The target is a sulfhydryl oxidase from Rhabditida.

Target sequence: MMMWSKKLAAKKEANKASFNGKADEKTPVVKRSDCPVNKDELGRSTWNLLHTIAAVFPDRPTDTQKKDVVDTLTSLSKTYPCAHCAEDFRKDLVENPPQVEDREKLSKWMCELHNRVNEKIGKDIFDCSRTNERWFEGWRDGSCD

Starting binder sequence: QKEYKLSKEEREEMFKVLSSIIEKLKNDEAPSEDEIKKLMEYKKILAQAMGQLELIQLANKAARMLRRYEERKAQ

Here is the predicted structure of the unmutated complex.
Amino acid sequence: MMMWSKKLAAKKEANKASFNGKADEKTPVVKRSDCPVNKDELGRSTWNLLHTIAAVFPDRPTDTQKKDVVDTLTSLSKTYPCAHCAEDFRKDLVENPPQVEDREKLSKWMCELHNRVNEKIGKDIFDCSRTNERWFEGWRDGSCD
Amino acid sequence: QKEYKLSKEEREEMFKVLSSIIEKLKNDEAPSEDEIKKLMEYKKILAQAMGQLELIQLANKAARMLRRYEERKAQ
Repeated sequence: MMMWSKKLAAKKEANKASFNGKADEKTPVVKRSDCPVNKDELGRSTWNLLHTIAAVFPDRPTDTQKKDVVDTLTSLSKTYPCAHCAEDFRKDLVENPPQVEDREKLSKWMCELHNRVNEKIGKDIFDCSRTNERWFEGWRDGSCD
Repeated sequence: QKEYKLSKEEREEMFKVLSSIIEKLKNDEAPSEDEIKKLMEYKKILAQAMGQLELIQLANKAARMLRRYEERKAQ
């Protein structure tokens, strides 16, 4: 049932309802699910976007398609709303140019980029041999069905 | 290589066929030989159609479910 007041732990009807506050002075604010994102949420969404861009990149891309994905990454490195993150990304793009020969190469490069970031922030390293299952095909055990 | 584009009619046909395959597989029913041929052809087309995320994902789901179905029936 309800917890209690300290005195009435076992007795019925002294239990308060789903929210014990009275509406005398304040009504509790209900937490919304549609608030501005924080850094962690933005990061997760950004990785979802980048990995999905790589996963759907053509097996035989045109020169325009190759240029457009490089431009996307370059522009993101200039505008990402974390100044230290954006600066690190710009340096990383110079040191590790995007591999845009085909879907497989770009997907692997994206996984390696993600792992370089994870290493810097102390997160686990992903096994890049499983990138295709994680971001393109879905896990083979049926857990994405 | 030229960017592949799908007409509205082509996208609608792919969606219908892929959805039919998935629905049959959910009910433990084999897709027809024609449907399986279409799935394989659609995957080739969609490998060049980067703007078609929904169709790509639907084709990948159908293919993953078909492989698991065939594995179950081979046991």

Nothing here is measured: every structure and every effect on binding is a model's prediction.

The first variant is R67I+R68Q. In the starting binder, our initial template, R67 lies against the target's R140 despite their like charges, while R68 hydrogen-bonds to the backbone of R140 and D141 and rests on D141 and G142. These swaps in the binder's third helix are predicted to disfavor binding. I67 finds no steady partner, and Q68 keeps only the bond to R140. The shorter side chains probably cover this target loop less well.

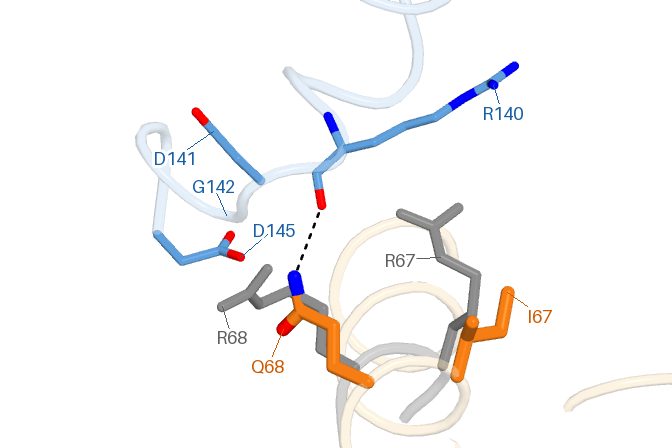
R67I and R68Q near target R140, D141, G142 and D145, with old side chains gray, new ones orange and target residues blue. Only one of the repeated predictions is pictured each time, with dashes for its possible hydrogen bonds; the text goes by what most predictions agree on, which may be fewer bonds.

Next comes Q48N+M50F+M65L+R68K. Q48 bonds to the backbone of target D59 and R60, and the loop residue M50 sits against target V56, P58 and Q65. The binder's M65 touches target D145, near R68's site. Following these swaps, the binder is expected to bind less tightly. N48 keeps the bonds and L65 still meets D145, but F50 and K68 only graze the target. Lost packing at either site could be responsible.

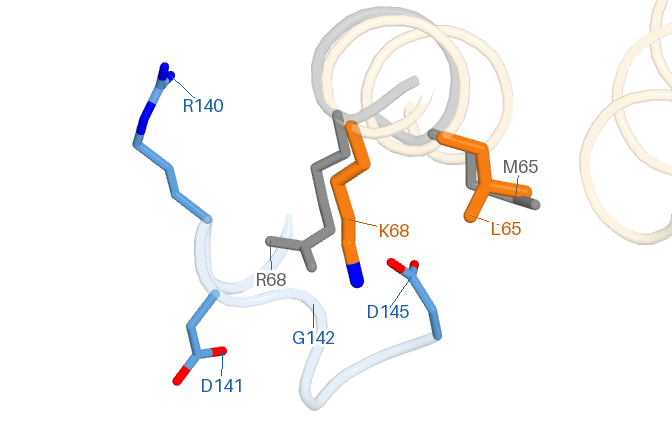
M65L and R68K beside target R140, D141, G142 and D145.

In Q1W+L53M, the terminal Q1 starts out against target R60 and T62, and L53, in the third helix, against T52. By prediction, the pair appears to compromise binding. W1 has no stable contact, while M53 still reaches T52. The cost could lie at the terminus or in methionine's greater flexibility; the contacts do not settle it.

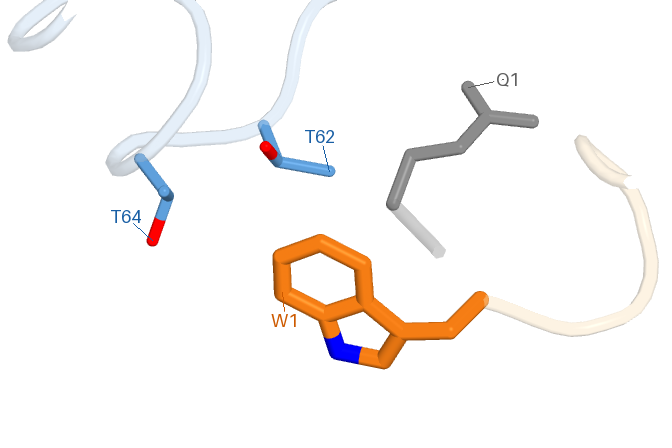
Q1W near target T62 and T64, with the old binder laid onto the new pose.

A47S changes a second-helix residue that forms a backbone-to-backbone hydrogen bond with target D59 and also bonds to R103 through its backbone. The modelled interaction benefits, and this variant becomes the template. S47 loses the R103 bond but keeps the one to D59 and now packs against that residue. A small polar side chain plausibly fits beside the aspartate without disturbing the backbone pairing.

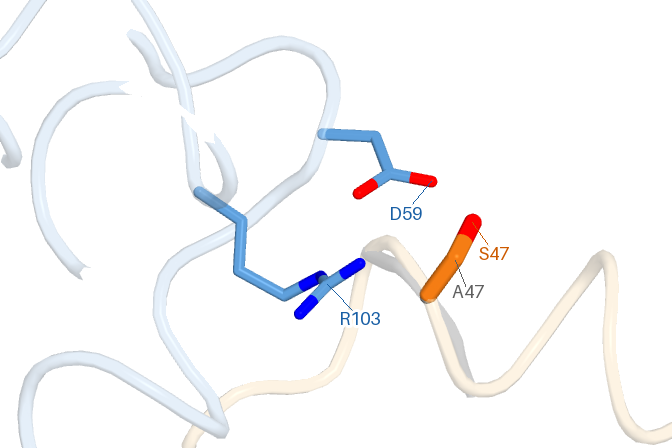
A47S with target D59 and R103.

Now consider Q1N+K2R+S47N+L53Q. Here Q1 touches target T62 and bonds to the backbone of D63, K2 brushes T62, S47 pairs with D59, and L53 meets T52. The binder bearing these swaps is predicted to fall far short of the template. No reliable bound arrangement emerges, so new contacts cannot be read. Crowding at 47 or added polarity at 53 are possible causes.

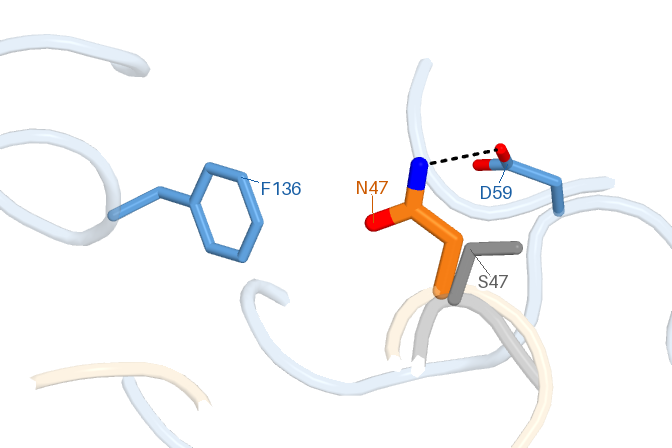
S47N with target D59 and F136.

K2L+R67Y replaces the lysine that brushes target T62 and the arginine close to target R140. These swaps have a neutral influence on predicted binding, so the template stays. L2 makes no lasting contact, but Y67 lies against R140, and the binder's R68 gains packing there and a salt bridge to target D145. Relief of charge repulsion may be offset as binder Q1, K61 and M65 lose contacts.

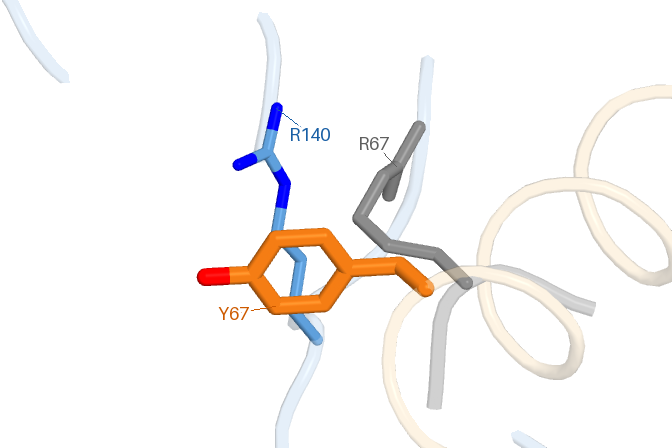
R67Y beside target R140.

M65V+R67F alters the methionine resting on target D145 and, again, the arginine facing R140. With this pair, the binder is expected to bind more tightly, and both swaps enter the template. F67 packs against R140, while V65 scarcely reaches D145. The binder's R68 trades its backbone bonds for packing on R140 and a salt bridge to D145. An aromatic ring suits an arginine partner, offering a flat face without repulsion, though neither swap is tested alone.

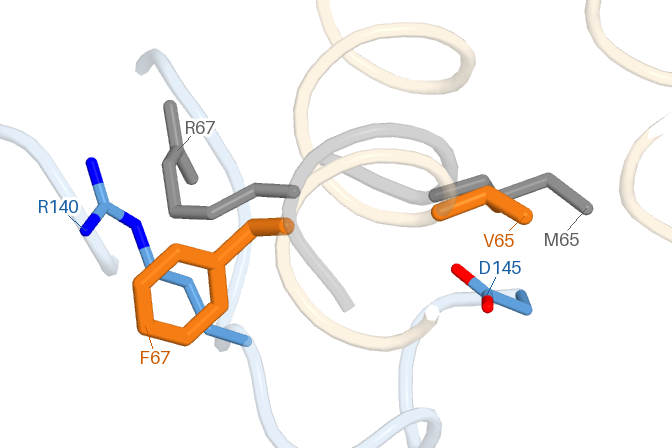
M65V and R67F with target R140 and D145.

I56Y acts on a third-helix isoleucine that nestles against target V56 and F136. In the model, it appears to compromise binding severely. Y56 touches the same residues, but the binder's M50 loses target V56 and Q48 loses its bond to D59, although S47 gains a bond there. Tyrosine is probably too bulky for this hydrophobic spot and displaces its neighbors.

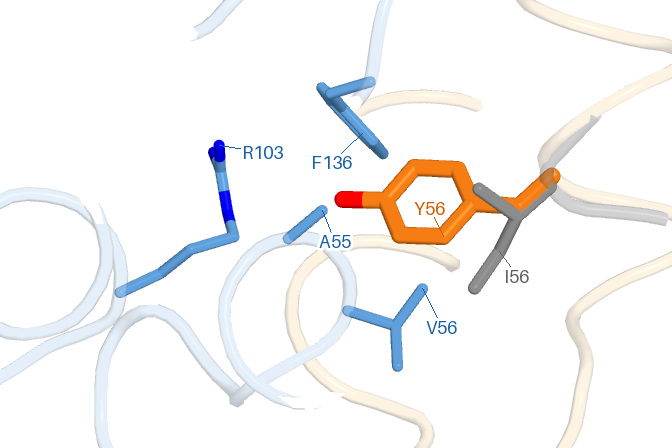
I56Y among target A55, V56, R103 and F136.

M50G removes the side chain lying across target V56, P58 and Q65. The predicted interaction suffers. G50 only skims V56 and P58. Binder G51 and L53 pick up contacts with V56, but S47 loses its packing on D59 and Q48 its bonds to D59 and R60. Glycine likely leaves a gap and lets the loop rearrange.

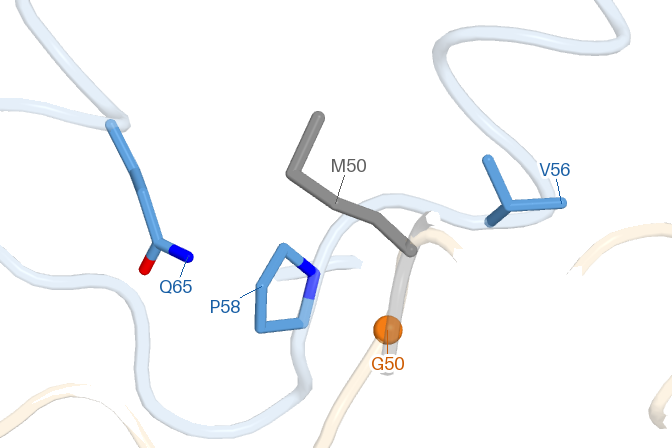
M50G with target V56, P58 and Q65.

Q1N+M50P changes that same methionine, together with the glutamine touching target T62. The binder bearing them is predicted to perform like the template, which is retained. N1 has no steady partner, and P50 keeps V56 and P58 while giving up Q65. Proline's compact, rigid ring may preserve the packing that matters.

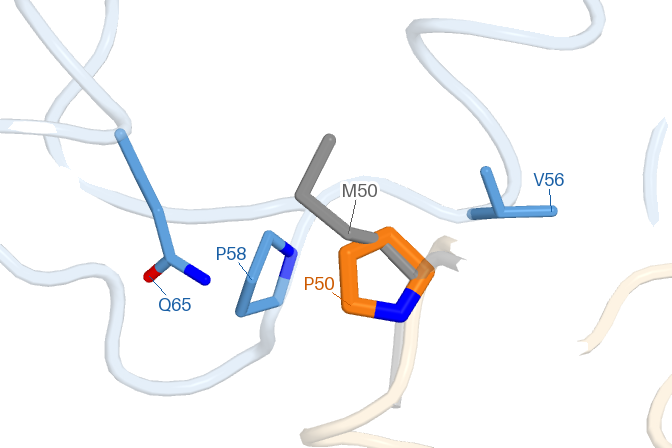
M50P with target V56, P58 and Q65.

In K61E+F67L, the third-helix K61 begins in faint contact with target D145, and F67 against R140. These swaps disfavor binding in the model. Neither new residue holds a contact; binder R64 also loses its bond to the backbone of target C144, and R68 its packing on R140. Leucine may be a poor substitute for the ring, and glutamate may be repelled by D145.

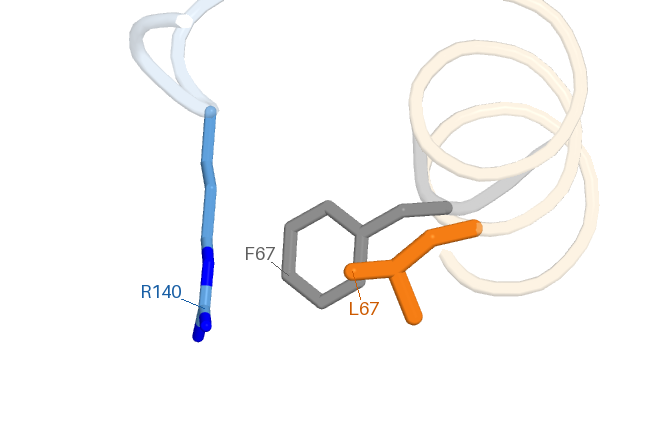
F67L beside target R140.

S47A+M50F+V65R+F67R involves the serine on target D59, the methionine on V56, P58 and Q65, the valine grazing D145, and the ring on R140. After these swaps, the binder is expected to bind much less tightly. R65 gains a salt bridge to D145, and R67 a bond to the backbone of R140. However, A47 stops packing on D59, and F50 leaves V56 and P58. New polar contacts apparently cannot make up for lost packing and the return of like charges.

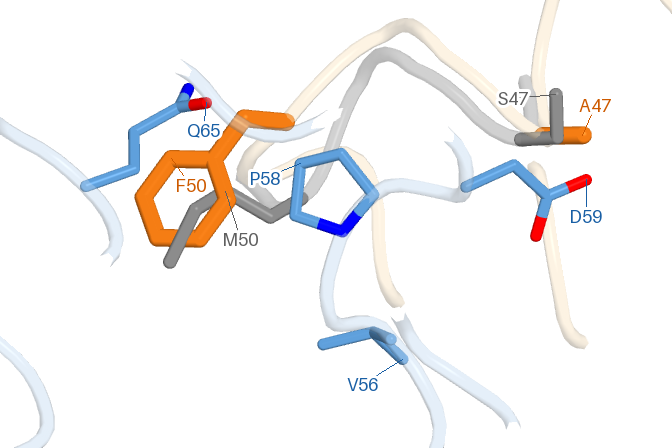
S47A and M50F with target V56, P58, D59 and Q65.

Take S47D+Q48M+N60G+R68E. S47 and Q48 hold target D59 and R60; the binder's N60 bonds to the backbone of F136 and touches E137; R68 spans R140 to G142 and pairs with D145. Computationally, the set appears to compromise binding severely. The model finds no trustworthy placement for the binder. Plausibly, the new acids repel target aspartates, while methionine and glycine give up side-chain hydrogen bonding.

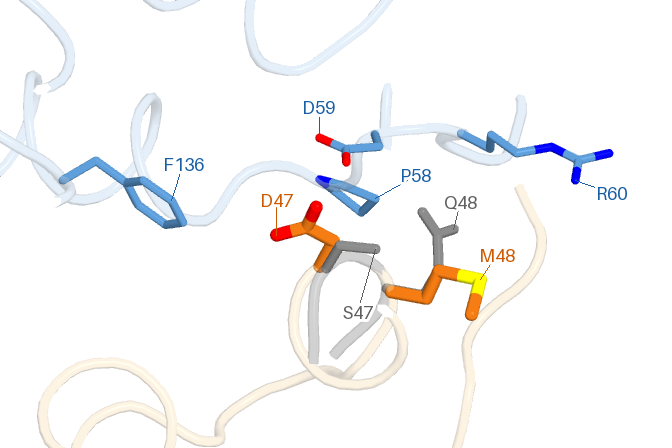
S47D and Q48M near target P58, D59, R60 and F136, with the variant laid onto the earlier design's pose.

Q1N+E70R changes the glutamine on target T62 and a third-helix glutamate with no regular target contact. The modelled interaction is essentially unaffected, and neither swap is kept. N1 touches R60 and T62 and bonds to the backbone of R60 and P61, while R70 stays unengaged. The binder's R68 loses its salt bridge to D145, which may cancel any gain at the terminus.

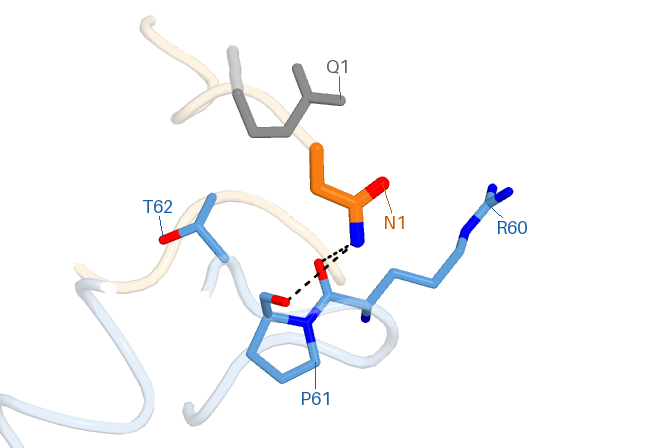
Q1N with target R60, P61 and T62, the old binder laid onto the new pose.

M50P now comes alone, replacing the methionine on target V56, P58 and Q65. This binder is predicted to match the template, which stays. P50 again holds V56 and P58, suggesting that the Q65 contact is dispensable when proline fills this position.

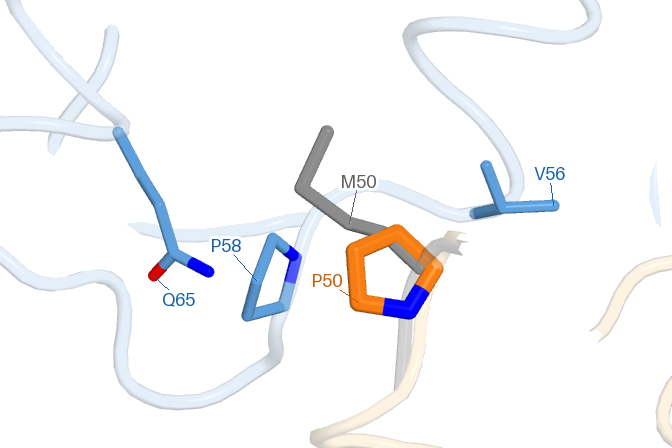
M50P alone, beside target V56, P58 and Q65.

In Q1N+L53F+I56P+K61E, the outgoing residues touch target T62, T52, the V56 and F136 patch, and, faintly, D145, respectively. Together the swaps strongly disfavor predicted binding. No dependable complex is obtained. Proline is a natural suspect, since at 56 it interrupts a helix, whereas at 50 it occupies a loop, but the other swaps may contribute.

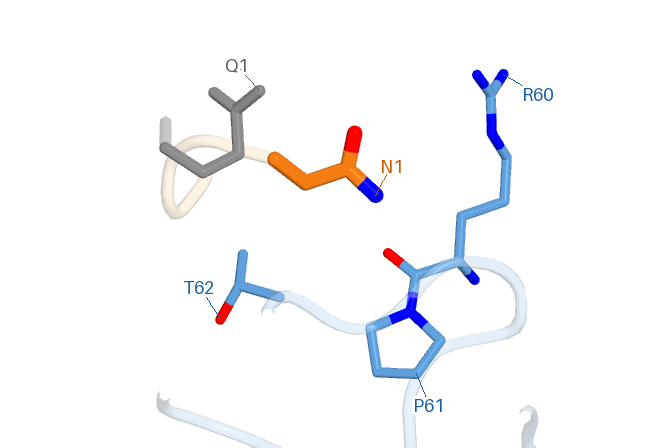
Q1N near target R60, P61 and T62, with the variant laid onto the earlier design's pose.

K43R+S47A+M50V+F67R combines a second-helix lysine that has no steady contact with the residues on target D59, the V56 and P58 patch, and R140. Following these swaps, the binder is expected to bind far less tightly. R43 just reaches E137, A47 keeps only its backbone bond, V50 merely brushes Q65, and R67 puts its charge beside R140 again. Weakening several sites at once probably explains the drop.

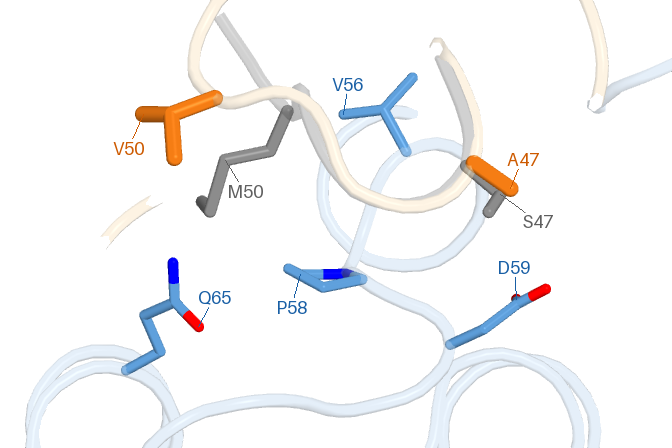
S47A and M50V with target V56, P58, D59 and Q65.

Q1N+Y4V+K5V+M50P changes Q1 on target T62, M50 on V56, P58 and Q65, and two residues of the N-terminal loop that make no consistent target contact. The binder bearing them is predicted to outperform the template and replaces it. N1 keeps T62, P50 keeps V56 and P58, and neither valine engages the target. Since Q1N+M50P was neutral, the valines seem to matter, at least in this combination, though the contacts do not show why.

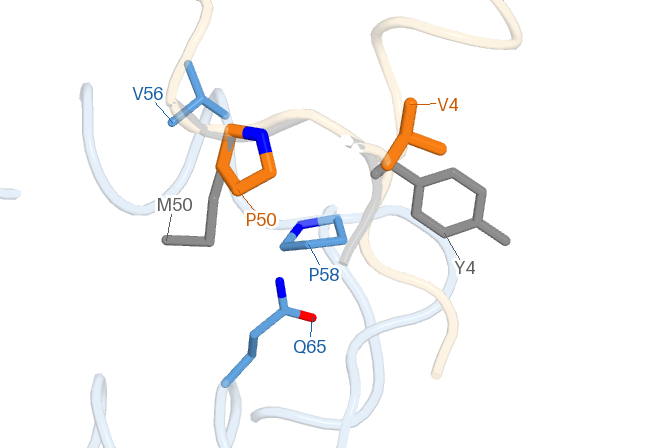
Y4V and M50P, with target V56, P58 and Q65.

This is the best design, carrying Q1N+Y4V+K5V+A47S+M50P+M65V+R67F. Its interface is modelled with confidence, and its predicted binding is far better than that of the starting binder.

Final binder sequence: NKEVVLSKEEREEMFKVLSSIIEKLKNDEAPSEDEIKKLMEYKKILSQAPGQLELIQLANKAARVLFRYEERKAQ

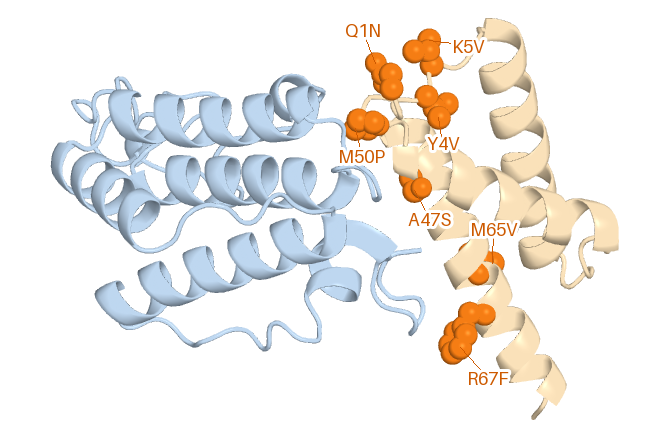
The final complex, with the target pale blue, the binder pale orange and side chains that differ from the start as orange spheres.

Around target D59 and R60, the predictions favor a small serine at binder position 47 and a glutamine at 48 that bonds to the backbone. Against target T52, V56, P58 and F136, they favor well-fitted nonpolar side chains: proline or methionine at 50, leucine at 53 and isoleucine at 56.

Along target F136 to D145, the favored binder keeps N60 and R64 for backbone hydrogen bonds, with R64 also pairing with D145. It places an aromatic ring, phenylalanine in the best design, at 67 against R140, and keeps the long R68 across R140 to G142. Valines at 4 and 5 are favored in the final combination, without a direct target contact.

The predictions argue most directly against tyrosine at 56 and glycine at 50. With less certainty, because the swaps come in groups, they also discourage phenylalanine or valine at 50, proline at 56, aliphatic residues or arginine at 67, and acids at 47, 61 or 68, near the target's aspartates.